The target is the molybdopterin synthase sulfur carrier subunit from Phycisphaerae: MKVDVLLFAQLADAVGARSLSVDMADGATVDDVMTRLAETHEPIRVMRETIAVALDERYVGEGTRVRDGCTLALIPPVSGG

The starting binder is a nanobody, numbered sequentially along its chain: QVQLVESGGGLVQPGGSLRLSCAASGFTFPPPYMNWYRQVPGQGLEWVTSIDLNGGAYYADSVKGRFTVSRDNPKSTVSLQMNSLKPEDTGVYYCMALEMYGGVRFHWGQGTQVTVSS

Predicted starting complex, target first:
Amino acid sequence: MKVDVLLFAQLADAVGARSLSVDMADGATVDDVMTRLAETHEPIRVMRETIAVALDERYVGEGTRVRDGCTLALIPPVSGG
Amino acid sequence: QVQLVESGGGLVQPGGSLRLSCAASGFTFPPPYMNWYRQVPGQGLEWVTSIDLNGGAYYADSVKGRFTVSRDNPKSTVSLQMNSLKPEDTGVYYCMALEMYGGVRFHWGQGTQVTVSS
């Protein structure tokens, strides 16, 4: 299944993209997506504990299952904070 | 009810300047991110710039050095100064507020037309 990932602000700058698409196995969770992204994108790995994660515009726990064609938004803290 | 209203669009010659404004109302807390997007004729919606609550600004490569985003939190406004305008900057410019209180929501304005032509 495909998960669309939206990146914002300094996170997007560091990754070099405003969006990504990842293929995940059926039954994958938000945690599985974040682990995959952290393995392939050092900025996501480094900032993982400070990133706010939302699935289809809702804050979710990492155990929440993702669905084909869903959108995962990764939002870093505002600057200077 | 959240409202975003863009203004300042118009017709300008190449090399000219425009200043766009976005007036925001109806937010309980100032949005952590305010954004400008544009709809270019024959293309999809393109991200142009973002500014966070503390003034951290981020730009698309195509506008770096020519555009400056600014934010006035007491007045709930966001401005986009566009200098050295080019025909490829033509499009409808939309303000978007990223609300994060109680969830993540994208709020869009109605858009303002910018035309760069001789």
């Amino acid at each position: 299944m495909k998960v669309d990932v939206l990146l914002f602000a300094q996170l997007a700058d560091a990754v070099g993209a405003r969006s990504l698409s990842v293929d995940m196995a059926d039954g994958a969770t938000v945690d599985d997506v974040m682990t995959r992204l952290a393995e392939t994108h050092e900025p996501i790995r480094v900032m993982r504990e400070t990133i706010a994660v939302a699935l289809d515009e809702r804050y979710v726990g990492e155990g929440t299952r993702v669905r084909d064609g869903c959108t995962l938004a990764l939002i870093p803290p505002v600057s200077g904070g | 009810q959240v409202q975003l209203v863009e203004s300042g669009g118009g017709l300008v010659q190449p090399g000219g300047s425009l200043r766009l404004s976005c007036a925001a109302s109806g937010f309980t807390f100032p949005p952590p991110y305010m954004n400008w997007y544009r709809q270019v004729p024959g293309q999809g919606l393109e991200w142009v710039t973002s500014i966070d609550l503390n003034g951290g600004a981020y730009y698309a490569d195509s506008v770096k050095g020519r555009f400056t985003v600014s934010r006035d939190n007491p007045k709930s406004t966001v401005s986009l100064q566009m200098n050295s305008l080019k025909p490829e900057d033509t499009g409808v410019y939309y303000c978007m507020a990223l609300e994060m209180y109680g969830g993540v929501r994208f709020h869009w304005g109605q858009g303002t037309q910018v035309t760069v032509s001789s």

The site combines a hydrophobic patch on the target's strands (F8, A54, I75), the neighboring loop residues E57 and Y59, and a tail running from P76 through S79. The binder's CDR3 covers the patch and loop, while CDR1 and CDR2 meet the tail. Every structure and binding change here is a computational prediction, not an observation. Each design modifies the best so far, the incumbent, and is compared with it.

Q: Do Y33P and D52Y together reduce the binder's affinity?

A: Yes, predicted affinity falls sharply, and the model cannot place the binder reliably. In the incumbent, Y33 of CDR1 lies against the target's A9, I75 and V78 and hydrogen-bonds to the backbone of P76 and P77. D52 of CDR2 hydrogen-bonds to the target's S79. Either substitution could plausibly loosen the tail.

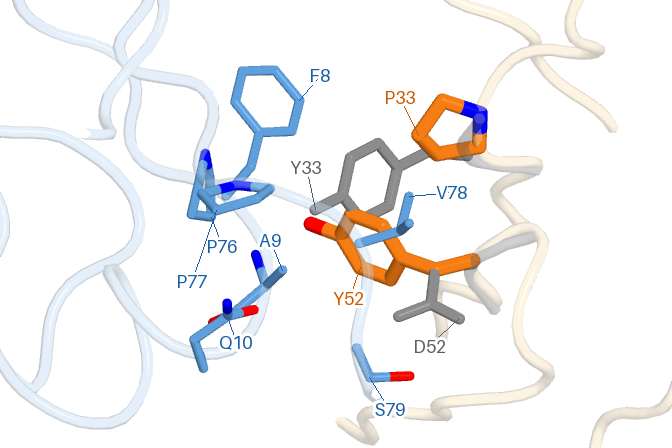
Y33P and D52Y overlaid on the earlier pose near target A9 and P76–S79, with old side chains gray, new ones orange and target residues blue. Here and below, any dashes link polar atoms that lie close in one sampled model; the text counts only contacts that most of the models share.

Q: Is the E99G, G102P design better, worse or the same?

A: Far worse in the model, with no trustworthy placement. Neither original CDR3 residue touches the target consistently, so contacts don't explain it. Adding a flexible glycine and a rigid proline may reshape the loop.

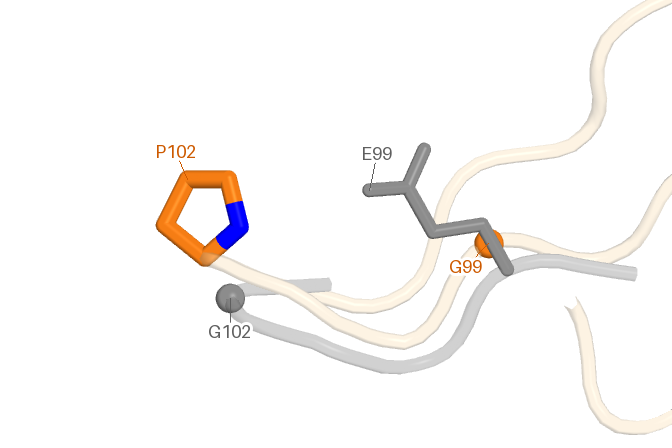
E99G and G102P, with no target residue close enough to draw.

Q: If I introduce N54D, does binding go down?

A: Yes, predicted binding drops steeply, and the docking becomes uncertain. N54 in CDR2 hydrogen-bonds to the backbone of the target's S79. Aspartate has a similar shape, but it cannot donate a hydrogen bond and adds a negative charge near the binder's D52.

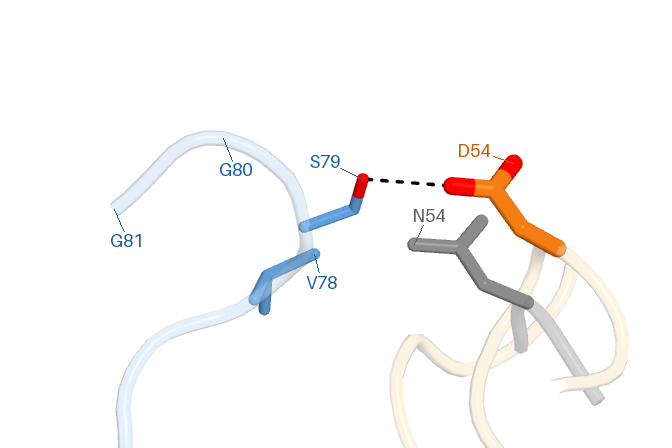
N54D beside target V78–G81.

Q: What is the expected outcome of Y33K?

A: Probably much weaker binding, with no dependable pose. Lysine offers a flexible, charged chain where tyrosine laid a ring against the target's A9, I75 and V78. Here the change stands alone, suggesting that this largely nonpolar spot needs what tyrosine provides.

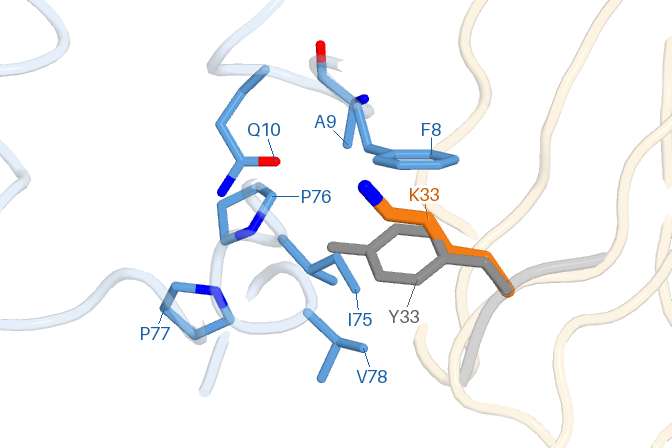
Y33K overlaid on the earlier pose near target A9 and I75–V78.

Q: Does the L98I design bind less or more avidly?

A: More avidly, the model predicts, so it becomes the incumbent. This CDR3 residue touches the target's F8 and I75 before and after, but its neighbors adjust. The backbone hydrogen bond to target Y59 passes from the binder's M100 to V104, F106 trades target L6 for I75, and W108 gains a hydrogen bond to target E57. Isoleucine branches closer to the backbone, which may seat the loop better.

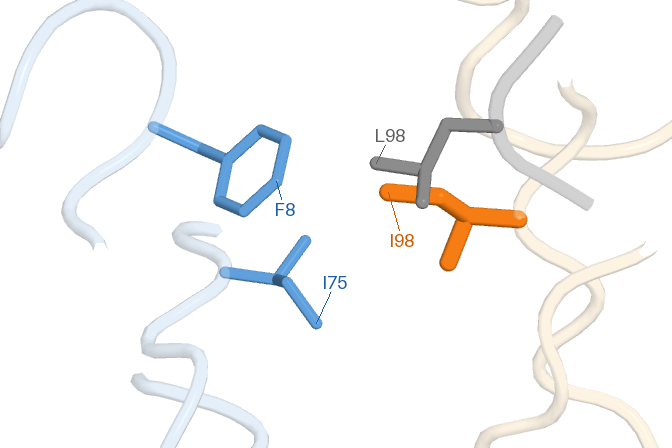
L98I beside target F8 and I75.

Q: Does G103M bring about stronger binding?

A: No, predicted binding weakens greatly, and no convincing complex emerges. G103 in CDR3 only grazes the target's Y59. The loop may need glycine's backbone freedom, or lack room for methionine.

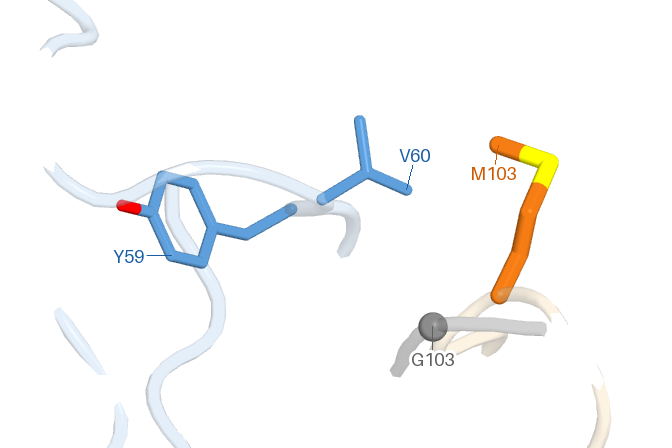
G103M overlaid on the earlier pose near target Y59 and V60.

Q: Do D52E and Y58F reduce affinity?

A: Yes, severely in the prediction, which yields no reliable pose. Both CDR2 changes look conservative. However, glutamate lengthens the side chain that hydrogen-bonds to target S79, and phenylalanine removes the hydroxyl from a ring resting on target A9. Their effects cannot be separated.

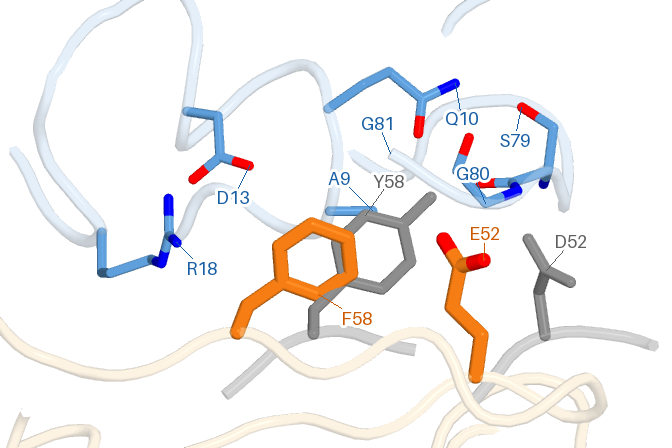
D52E and Y58F near target A9, Q10 and S79.

Q: Is L53I better, worse or the same?

A: About the same in the model, so the incumbent stays. Leucine at this CDR2 position brushes the target's V78, and isoleucine sits more firmly against it, without evident benefit.

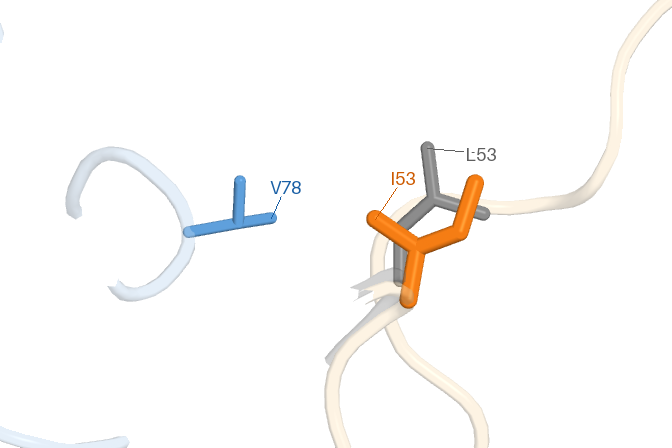
L53I beside target V78.

Q: If I introduce Y59R in the binder, does binding go down?

A: Yes, it is predicted to drop. This CDR2 tyrosine has no lasting target contact, and arginine only just reaches target D13. The framework's L45 and W47 gain contacts, but I98 and F106 lose target I75, and V104 loses its backbone bond to the target's Y59. That seems a poor trade for CDR3's hold.

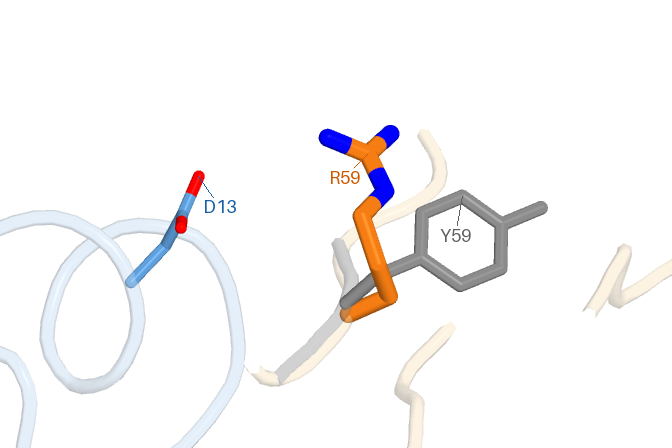
Y59R near target D13, with the old binder overlaid on the new pose.

Q: What is the expected outcome of G56S?

A: Probably unchanged binding, and it is not kept. Glycine in CDR2 skims the target's S79, while serine hydrogen-bonds to it. The binder's V104 also gains contact with target Y59. A new hydrogen bond may only repay the cost of displacing water.

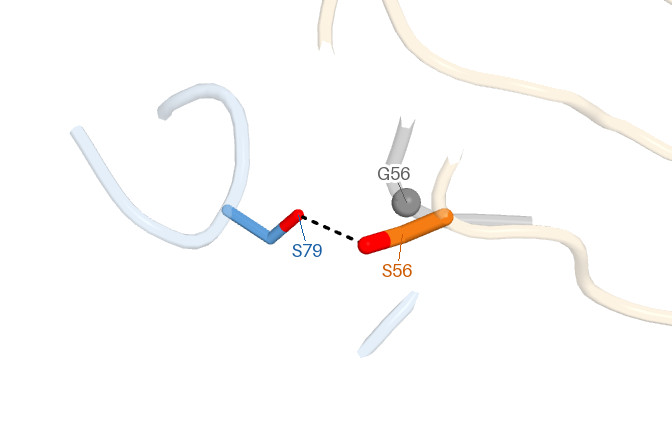
G56S beside target S79.

Q: Does the L53W design bind less or more avidly?

A: Far less avidly by prediction, with the binder's position left unresolved. This spot beside target V78 accepts leucine or isoleucine, so tryptophan's bulk may crowd the tail or distort CDR2.

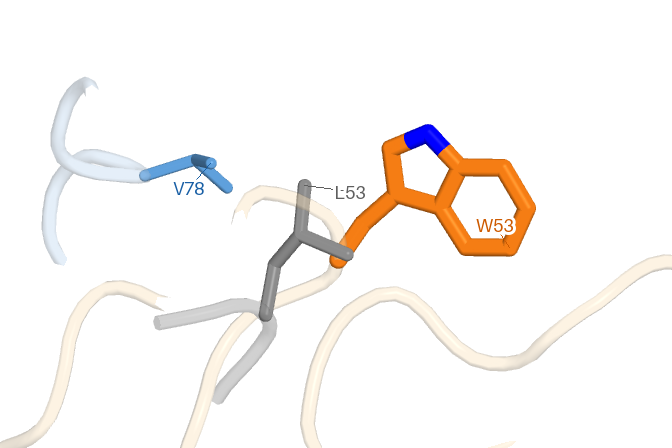
L53W beside target V78.

Q: Does D52F bring about stronger binding?

A: No, modelled binding is much weaker, and no credible pose is found. Phenylalanine cannot reproduce aspartate's hydrogen bonds to the target's S79 and its backbone. Together with the designs carrying tyrosine or glutamate here, this suggests a need for a short polar side chain.

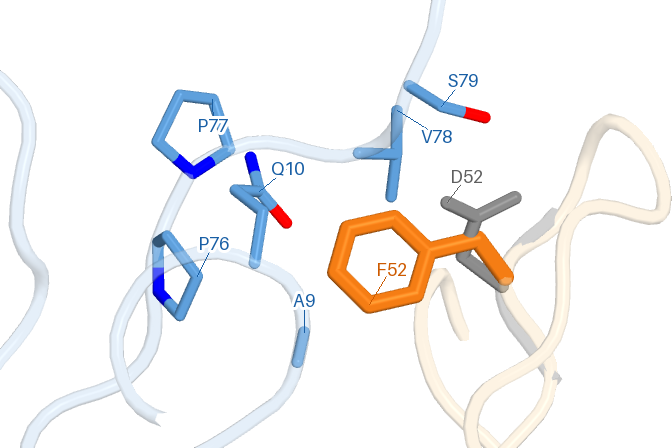
D52F overlaid on the earlier pose near target P76–S79.

Q: Does N35Y reduce affinity?

A: Yes, predicted affinity falls a long way, leaving the placement in doubt. N35 in CDR1 lightly touches the target's F8. Pairing aromatic rings can be favorable, but there may be no space for tyrosine here.

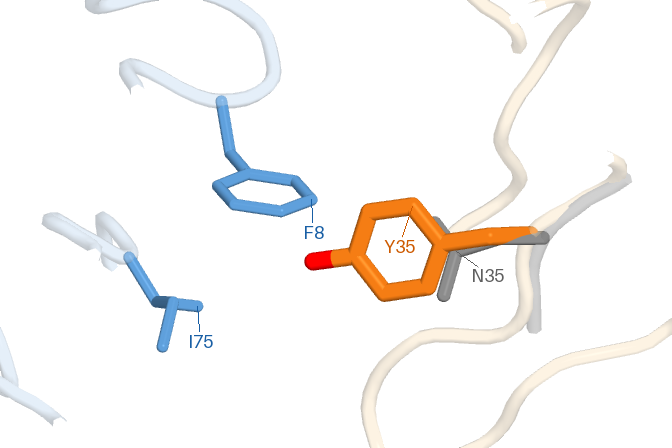
N35Y overlaid on the earlier pose near target F8 and I75.

Q: Is V104P better, worse or the same?

A: Better, the model says, and it joins L98I in the incumbent. Proline keeps valine's contacts with the target's A54 and I75 and the backbone bond to Y59, and now also rests against Y59. The binder's M96 reaches target F8, and M100 reaches A52. The ring may hold CDR3 in a shape suited to the patch.

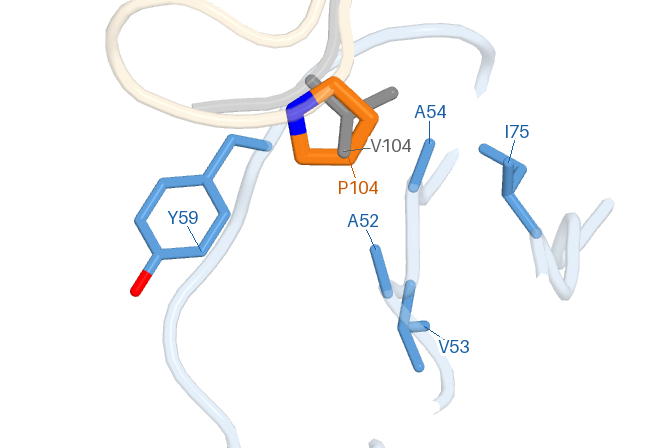
V104P among target A52, A54, Y59 and I75.

Q: If I introduce P32E and I98M, does binding go down?

A: Yes, the computed drop is large. Glutamate in CDR1 leans on the target's V78, which proline only grazed. Methionine still meets target F8 and I75, but the binder's M96 and F106 both lose F8, while smaller adjustments add contacts elsewhere. Uncovering F8 may be the cost, though neither change is tested alone.

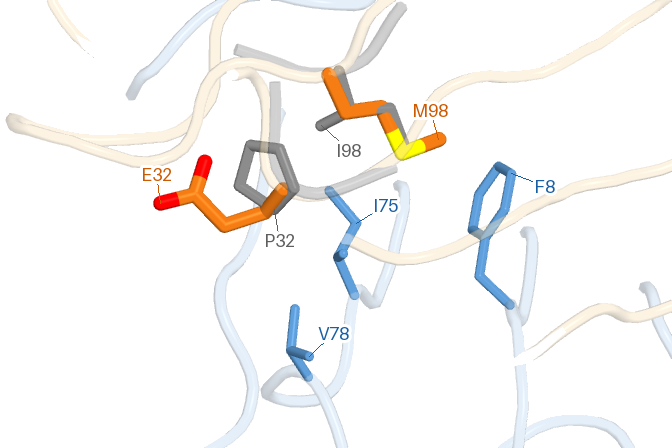
P32E and I98M near target F8, I75 and V78.

Q: What is the expected outcome of P32E with G102Y?

A: Probably improved binding, and both are carried forward. E32 again leans on target V78, presumably through its nonpolar stem. Y102 in CDR3 scarcely touches target Y59, just like the glycine, and the binder's M100 moves from target A52 to I75. Neither change can take sole credit, but the result makes I98M the likelier culprit in the previous design.

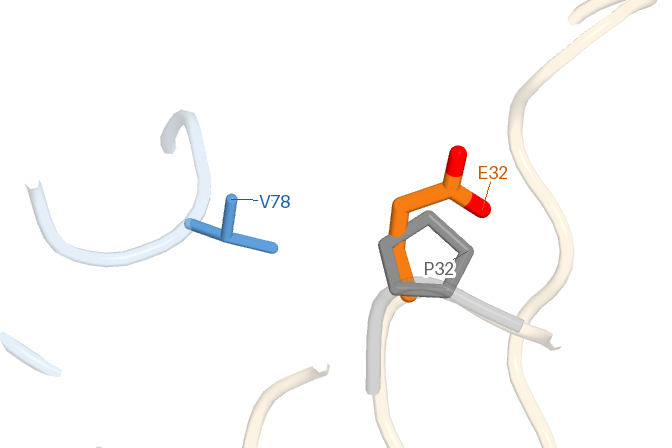
P32E beside target V78.

Q: Does the F106E design bind less or more avidly?

A: Less avidly in the prediction, and the pose shifts. F106 in CDR3 covers the target's F8, E57, A73 and I75. Glutamate keeps a backbone bond to E57 but gives up the hydrophobic contacts and puts like charges close together. Both probably hurt. The binder's Y33 also slips off target I75, and M96 off F8.

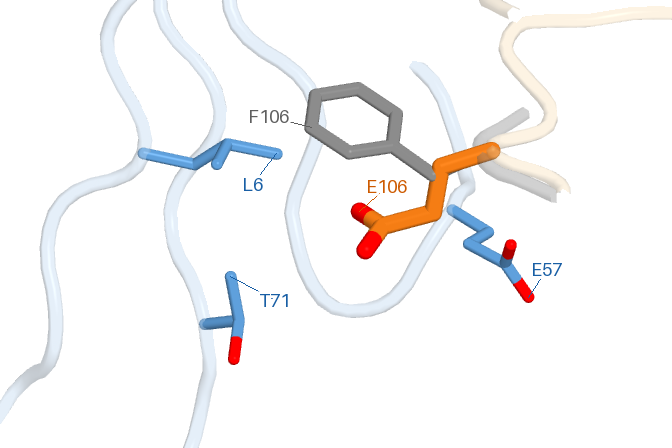
F106E near target L6, E57 and T71, with the old binder overlaid on the new pose.

Q: Does R105K bring about stronger binding?

A: No, predicted binding roughly matches the incumbent's, which stays. Arginine at this CDR3 position has only glancing contact with the target's E57. Lysine sits near the like-charged target R58, at no apparent cost.

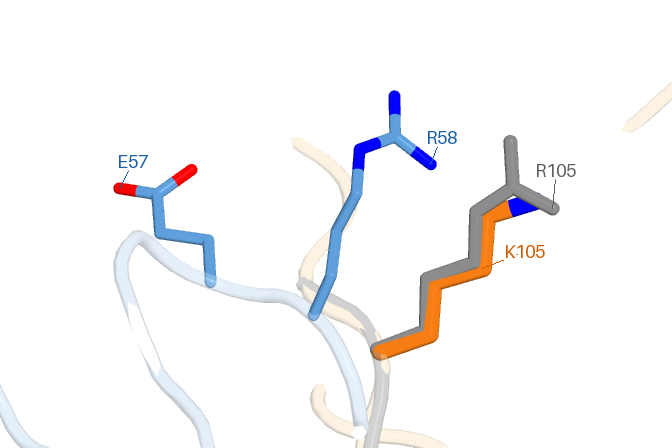
R105K near target E57 and R58.

The best design overall carries P32E, L98I, G102Y and V104P. It has a confidently modelled interface and is predicted to bind far better than the start: QVQLVESGGGLVQPGGSLRLSCAASGFTFPPEYMNWYRQVPGQGLEWVTSIDLNGGAYYADSVKGRFTVSRDNPKSTVSLQMNSLKPEDTGVYYCMAIEMYYGPRFHWGQGTQVTVSS

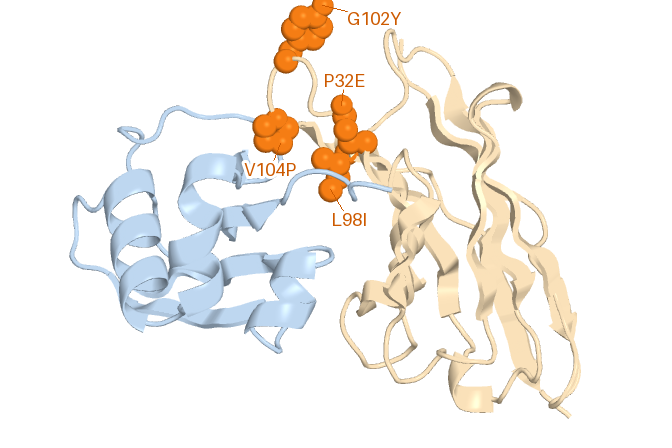
The final complex, with the target pale blue, the binder pale orange and side chains that differ from the start as orange spheres.

For this target, the predictions favor a nonpolar CDR3 surface over the F8 and I75 patch: isoleucine at binder position 98, proline at 104 and phenylalanine at 106, supported by M96 and M100. Backbone hydrogen bonds to the target's E57 and Y59 secure that loop, with the binder's W108 also bonding to E57. The target's tail is best held by tyrosine at binder position 33, aspartate at 52 and asparagine at 54. E32 and Y102 are favored as a pair.

The predictions argue against bulky replacements at binder positions 35, 52, 53 and 103, lysine at 33, arginine at 59, and new acidic side chains at 54 or 106. Modest swaps at 53, 56 and 105 are tolerated, but bring no expected gain.